# Fitting a helical minibinder to an archaeal DUF4398 protein

The site on this archaeal DUF4398 domain-containing protein poses a problem of mixed chemistry. Aromatic rings, which favor burial, lie on a helical surface among charged and polar groups, which need water or hydrogen-bonding partners.

Target sequence: MADEKGGKQMAAFLIKKGDYLSGLAVTHAQSAEHEKAKKLYLQAASWYKKAGAEEKKKGAISLAREQASLEQEADK

Starting 78-residue binder: SRKIIRAIRNLIIIIRNIIQRIRDLRKEVEAARREGDEEAERFIKTFIEQIKTDLKSLREKLEKLKKLLEELKSNNDD

A model of the two together, with the target as the first chain:
């Protein structure tokens, strides 16, 4: 059974892990390393999903899609 | 050469921020220990170990860039 108190504290740490990966993704995106940034945003989304952080998950997936689009544009 | 110098500077900033995150997470380990929250303590310790692995990879990249820069400077000055 999920511990309601432990679940809320654990969710905060899962969000922190997602935030860490999202921060790394931003750095790679700024260096035009779009494939690496995309992968990191998707990893962040996975951790946000485990935390129940739906808004952050949706945001990370949207950012990953933007990186995929930027990668295809760079290939032109 | 200026492109390599910028890459080195950016990587140093990333590494410094990651080291600060480890310090902050170590404080969270101490807090979880004081509260007797073994699940949180274990999770944060595992998270720190993952960050250390990422940090090792970033430091190796930094070292390769520094060696490249030194080779370029040595060819010009020495």

All structures and outcomes were computed, not measured, with each effect judged by comparing predicted interfaces.

At the start, the binder's first helix set I14 against target T27, R21 against target Y20, and E28 against target F13 and K16. Its second helix ran from E39, on target M10, to K61, paired with target E33. Each trial made replacements in the working design, the best binder up to that point.

## Trial 1: N10L, I18V, E35R

Predicted binding after N10L, I18V and E35R was far worse than that of the starting design, which was kept. On the first helix, N10 had lacked a steady partner, I18 had grazed target Y20 and L24, and E35 had grazed target Q9. The variant could not be placed reliably, and such faint contacts did not explain why.

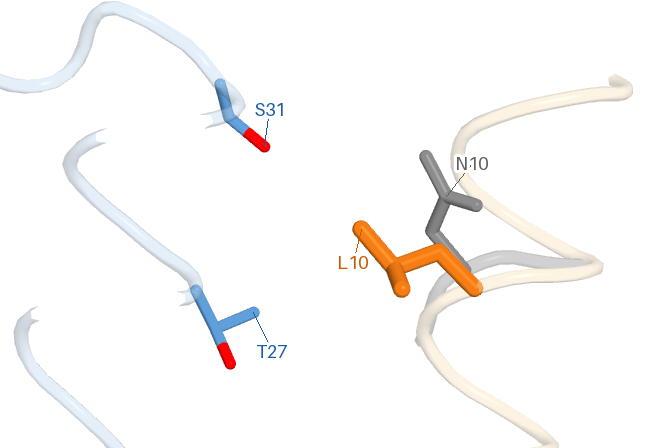
N10L overlaid on the earlier pose, with the old side chain gray, the new one orange, and target T27 and S31 blue. These views use one predicted model apiece and draw its polar contacts as dashes; the discussion ignores those that don't recur across predictions.

## Trial 2: I44Y, S57E

With I44Y and S57E, predicted affinity fell steeply, and both were discarded. On the second helix, I44 had rested on target F13, while S57 had no regular contact. No dependable pose emerged to separate the effect of a larger ring from that of a new charge.

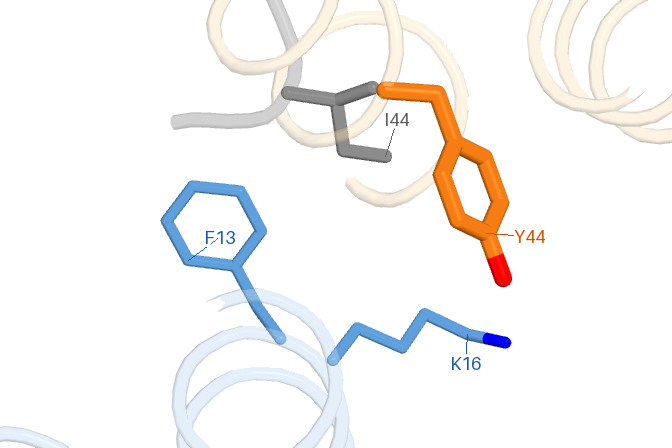
I44Y beside target F13 and K16.

## Trial 3: A40F, L65K

A40F and L65K shifted computed binding unfavorably and were dropped. A40 had touched target F13, and phenylalanine also reached Q9 and M10. However, binder E39 left target M10, and binder Q50 lost its hydrogen bond to target K17. Position 65 stayed outside the interface, although lysine there may have disturbed the binder's own packing.

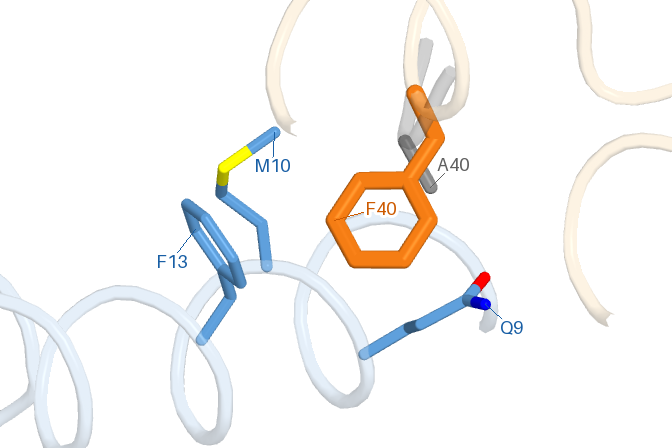
A40F with target Q9, M10 and F13.

## Trial 4: N10L, E35R, F43N

Modelled binding after N10L, E35R and F43N was far worse, so the working design stood. Of the original residues, only F43 had packed firmly, against target M10, F13 and L14. Exchanging its ring for a small amide plausibly removed hydrophobic cover, but the variant's pose was too uncertain to confirm this.

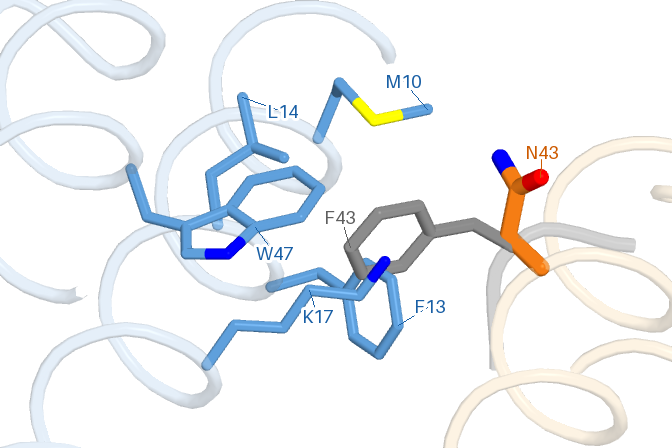
F43N amid target M10, F13, L14, K17 and W47.

## Trial 5: I18V, R21Y, Q50N

With I18V, R21Y and Q50N, expected affinity fell sharply, and the set was rejected. R21 had lain against target Y20, I18 had brushed it, and Q50 had hydrogen-bonded to target K17. Either the shorter side chains or the rigid tyrosine might have spoiled the fit; no trustworthy complex was obtained.

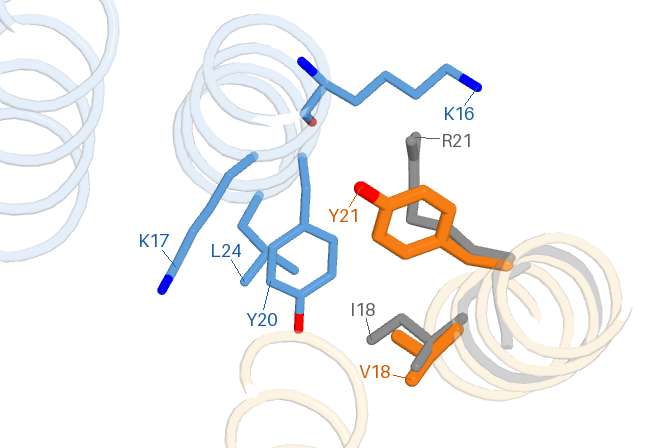
R21Y and I18V overlaid on the earlier pose, near target K16, K17, Y20 and L24.

## Trial 6: E39Q, A40S, D54T

E39Q, A40S and D54T greatly weakened predicted binding and were not kept. E39 and A40 had contacted target M10 and F13, respectively, and D54 had hydrogen-bonded to target Y20. Threonine may be a poorer partner than a carboxylate for that tyrosine, but the variant gave no reliable pose to inspect.

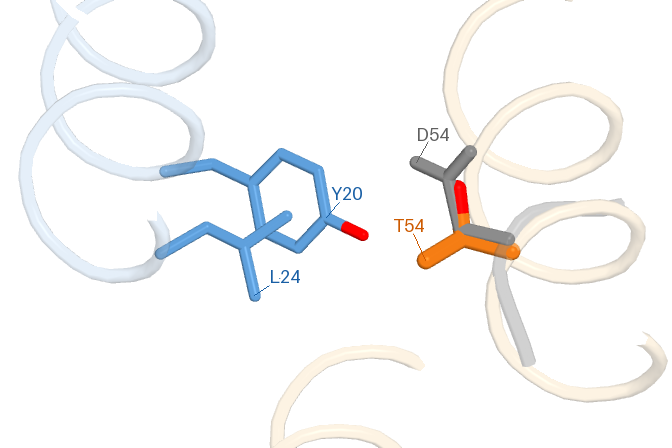
D54T overlaid on the earlier pose, near target Y20 and L24.

## Trial 7: A40F, F43N, I44Y

Predicted binding after A40F, F43N and I44Y was better, and this variant became the working design. All three positions had contacted target F13 and still did. F40 added target Q9 and M10, N43 gave up target M10 and L14, and Y44 added target K16, whose methylene chain suits an aromatic face.

Each replacement had earlier appeared in a losing set. Perhaps shrinking position 43 made room for rings at 40 and 44, although the accompanying replacements also differed.

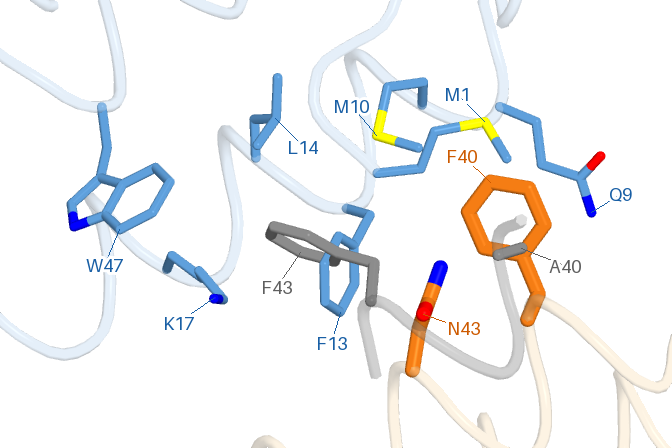
F43N and A40F with target residues including Q9, M10, F13 and L14.

## Trial 8: I14S, F40M, N43I

With I14S, F40M and N43I, computed affinity rose, and all were carried forward. S14 preserved isoleucine's contact with target T27 and added a hydrogen bond, as suits a hydroxyl-bearing partner. M40 retained only target Q9, while I43 offered target F13 a nonpolar surface in place of an amide. No replacement could be credited alone.

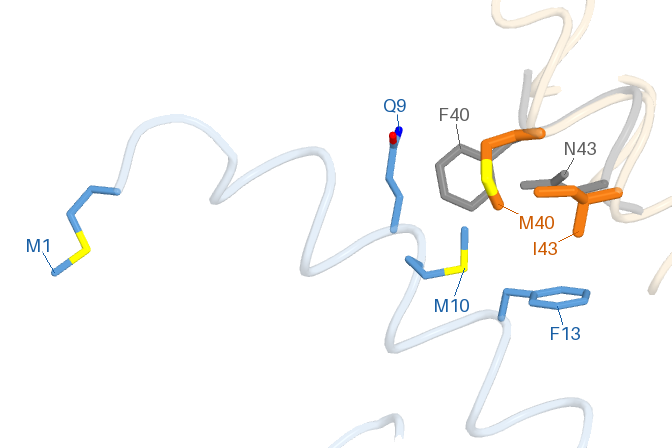
F40M and N43I with target M1, Q9, M10 and F13.

## Trial 9: L25W, D37Y

L25W and D37Y shifted modelled binding very unfavorably and were discarded. L25, on the first helix, had skimmed target K16, whereas tryptophan pressed against both F13 and K16. Binder E28 and Y44 lost their packing on that lysine, suggesting crowding. Loop position 37 remained in only marginal contact with target Q9.

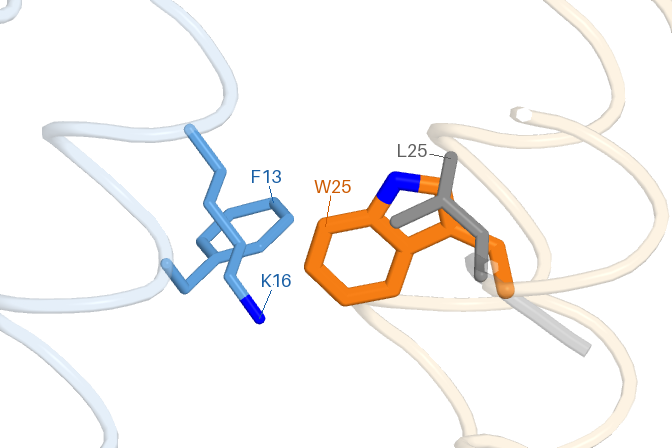
L25W beside target F13 and K16.

## Trial 10: L11F, L25R

Expected binding after L11F and L25R was far worse, and neither was retained. The leucines had lightly touched target T27 and K16, respectively. Arginine might have repelled that lysine, or the leucines might have supported the binder's fold. Without a credible pose, the cause stayed open.

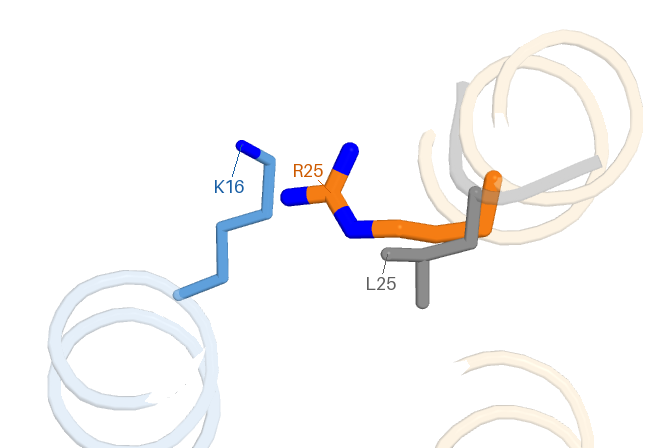
L25R overlaid on the earlier pose, near target K16.

## Trial 11: R21Q, L25M, Y44A

With R21Q, L25M and Y44A, predicted affinity fell heavily, leaving the working design unchanged. Q21 still met target Y20 but lacked arginine's hydrogen bond to the backbone of target D19. A44 surrendered nearly all of tyrosine's contact with target F13 and K16. M25 moved onto that pair, apparently without compensating.

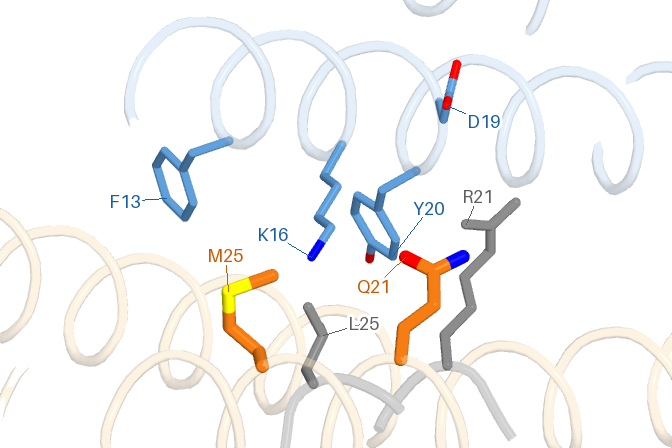
R21Q and L25M with target F13, K16, D19 and Y20.

## Trial 12: I18T, E63K

I18T and E63K severely weakened computed binding and were dropped. I18 had by now settled against target Y20, whereas E63, on the second helix, had no steady target partner. A smaller, polar neighbor for the ring was the likelier cause, although the variant could not be positioned with confidence.

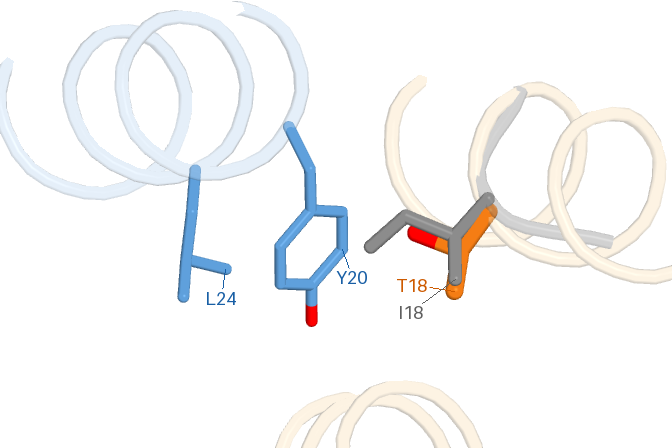
I18T overlaid on the earlier pose, near target Y20 and L24.

## Trial 13: A7I, M40F

Modelled binding after A7I and M40F was better, and both entered the working design. Early in the first helix, I7 reached target S31, where alanine had made no lasting contact. F40 kept target Q9 and regained M10, and binder D54 gained packing on target L24. Broader coverage at either end of the site could explain the gain.

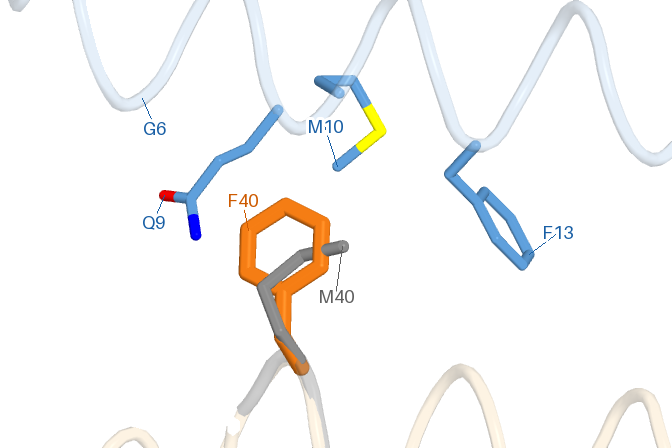
M40F with target G6, Q9, M10 and F13.

## Trial 14: N10L, E35R, K61L

With N10L, E35R and K61L, predicted affinity fell, and the set was rejected. Position 10 lay against target Q30 before and after, and position 35 stayed peripheral. K61 had formed a hydrogen bond to target S31 and a salt bridge to target E33. Leucine could supply neither, which probably caused the decline.

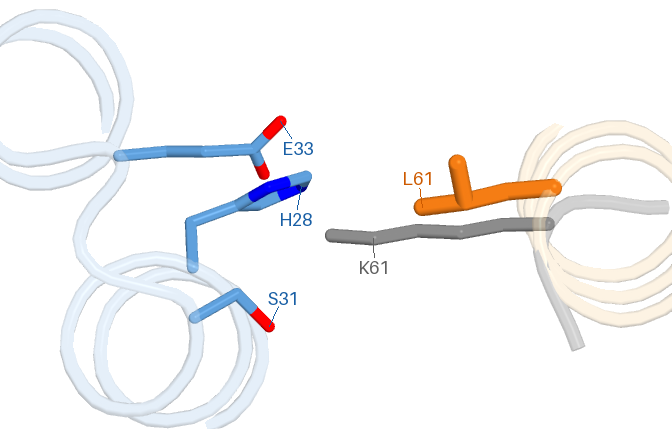
K61L with target H28, S31 and E33.

## Trial 15: S14A, E28D, Y44N

S14A, E28D and Y44N shifted expected binding steeply downward and were discarded. Alanine removed the hydroxyl beside target T27. The other replacements shortened side chains that had leaned on target K16 and, for Y44, on F13. Any of these might have mattered, and no reliable arrangement was found.

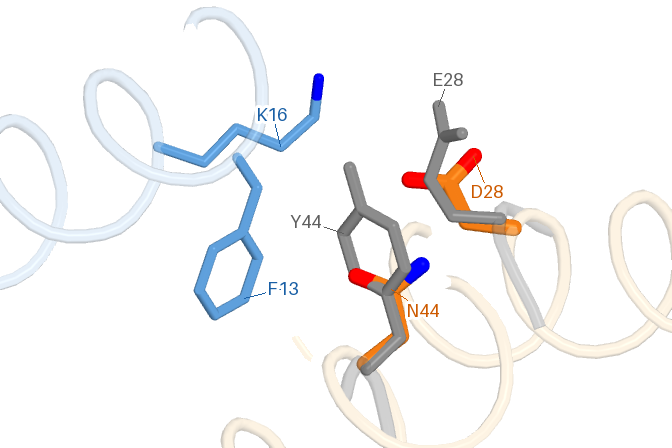
Y44N and E28D overlaid on the earlier pose, near target F13 and K16.

## Trial 16: R21S, F47Y, D54I

Computed binding after R21S, F47Y and D54I was far worse, so none was kept. All the original residues had touched target Y20, and F47 had also spanned target F13, K16 and K17. The new pose was uncertain, but losing the hydrogen bonds of R21 and D54, or burying a hydroxyl at 47, could have been costly.

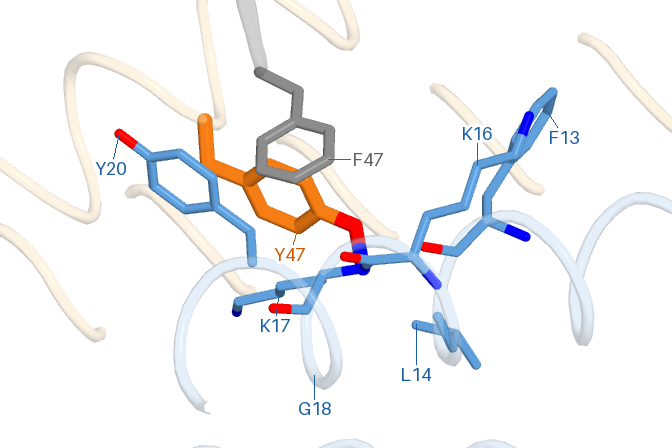
F47Y with target residues including F13, K16, K17 and Y20.

## Trial 17: N10L, I43N

With N10L and I43N, predicted affinity held about steady, and the working design was retained. Positions 10 and 43 still met target Q30 and F13, respectively. Binder F40 gained contact with that phenylalanine, perhaps offsetting the more polar side chain at 43.

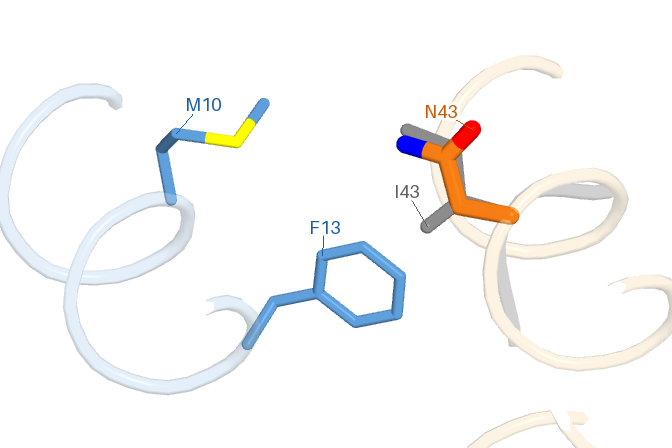
I43N beside target M10 and F13.

## Trial 18: R23K, E35R

R23K and E35R left modelled binding roughly where it was and were not adopted. On the first helix, position 23 stayed clear of the target, while position 35 traded a glancing contact with target K5 for one with Q9. Binder Q50 regained its hydrogen bond to target K17 without evident benefit.

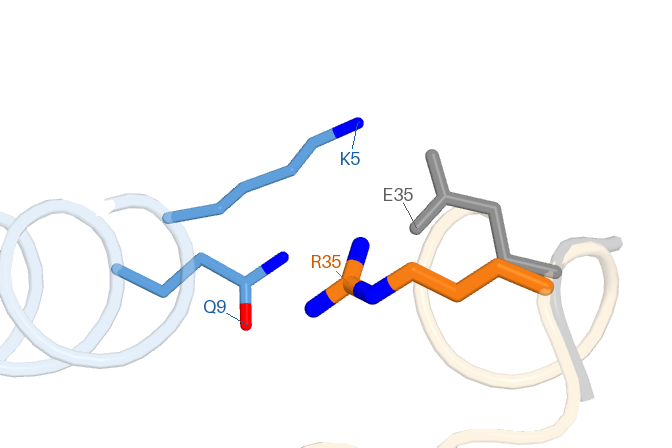
E35R near target K5 and Q9.

## Trial 19: N10L, K61L

Predicted binding after N10L and K61L was worse, and both were dropped. L10 maintained contact with target Q30, while L61 again lost the polar links to target S31 and E33. Because N10L had been tolerated in trial 17, the missing lysine was the likely cause.

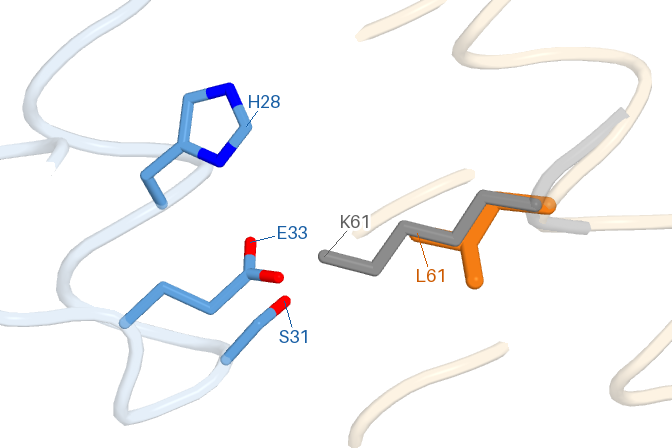
K61L beside target H28, S31 and E33.

## The final design

The best design came from trial 13 and carried A7I, I14S, A40F, F43I and I44Y relative to the start. Its predicted binding was far better than the starting design's, and its interface was modelled with confidence.

Final sequence: SRKIIRIIRNLIISIRNIIQRIRDLRKEVEAARREGDEEFERIYKTFIEQIKTDLKSLREKLEKLKKLLEELKSNNDD

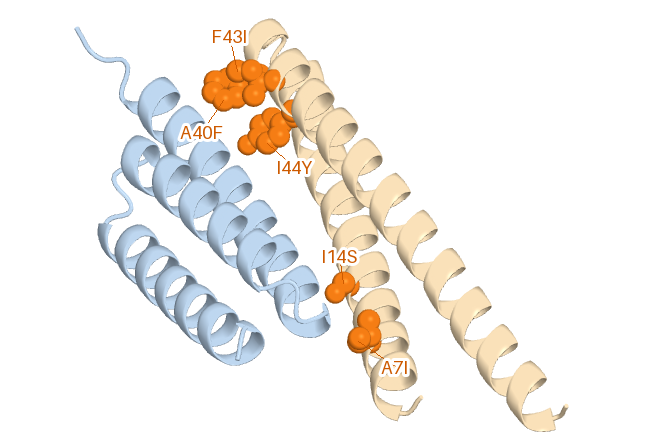
The final complex, with the target pale blue, the binder pale orange, and side chains that differ from the start as orange spheres.

## What this target wants from a binder

The predictions favored aromatic cover from the binder's second helix: F40 on target Q9 and M10, Y44 on target F13 and K16, and F47 stretching from target F13 to Y20. Among these rings, position 43 accepted isoleucine or asparagine.

Around target Y20, the favored design combined nonpolar I18 and I51 with D54, which hydrogen-bonded to the tyrosine, and R21, which also reached the backbone of target D19. Farther along, it set a small hydroxyl at 14 against target T27, an aliphatic side chain at 7 against target S31, and a positive charge at 61 against target E33.

The predictions disfavored sets that replaced binder L25, shortened I18 or Y44, or removed R21, D54 or K61. Because replacements were always tested in groups, these preferences are inferences, and neighboring positions are best designed together.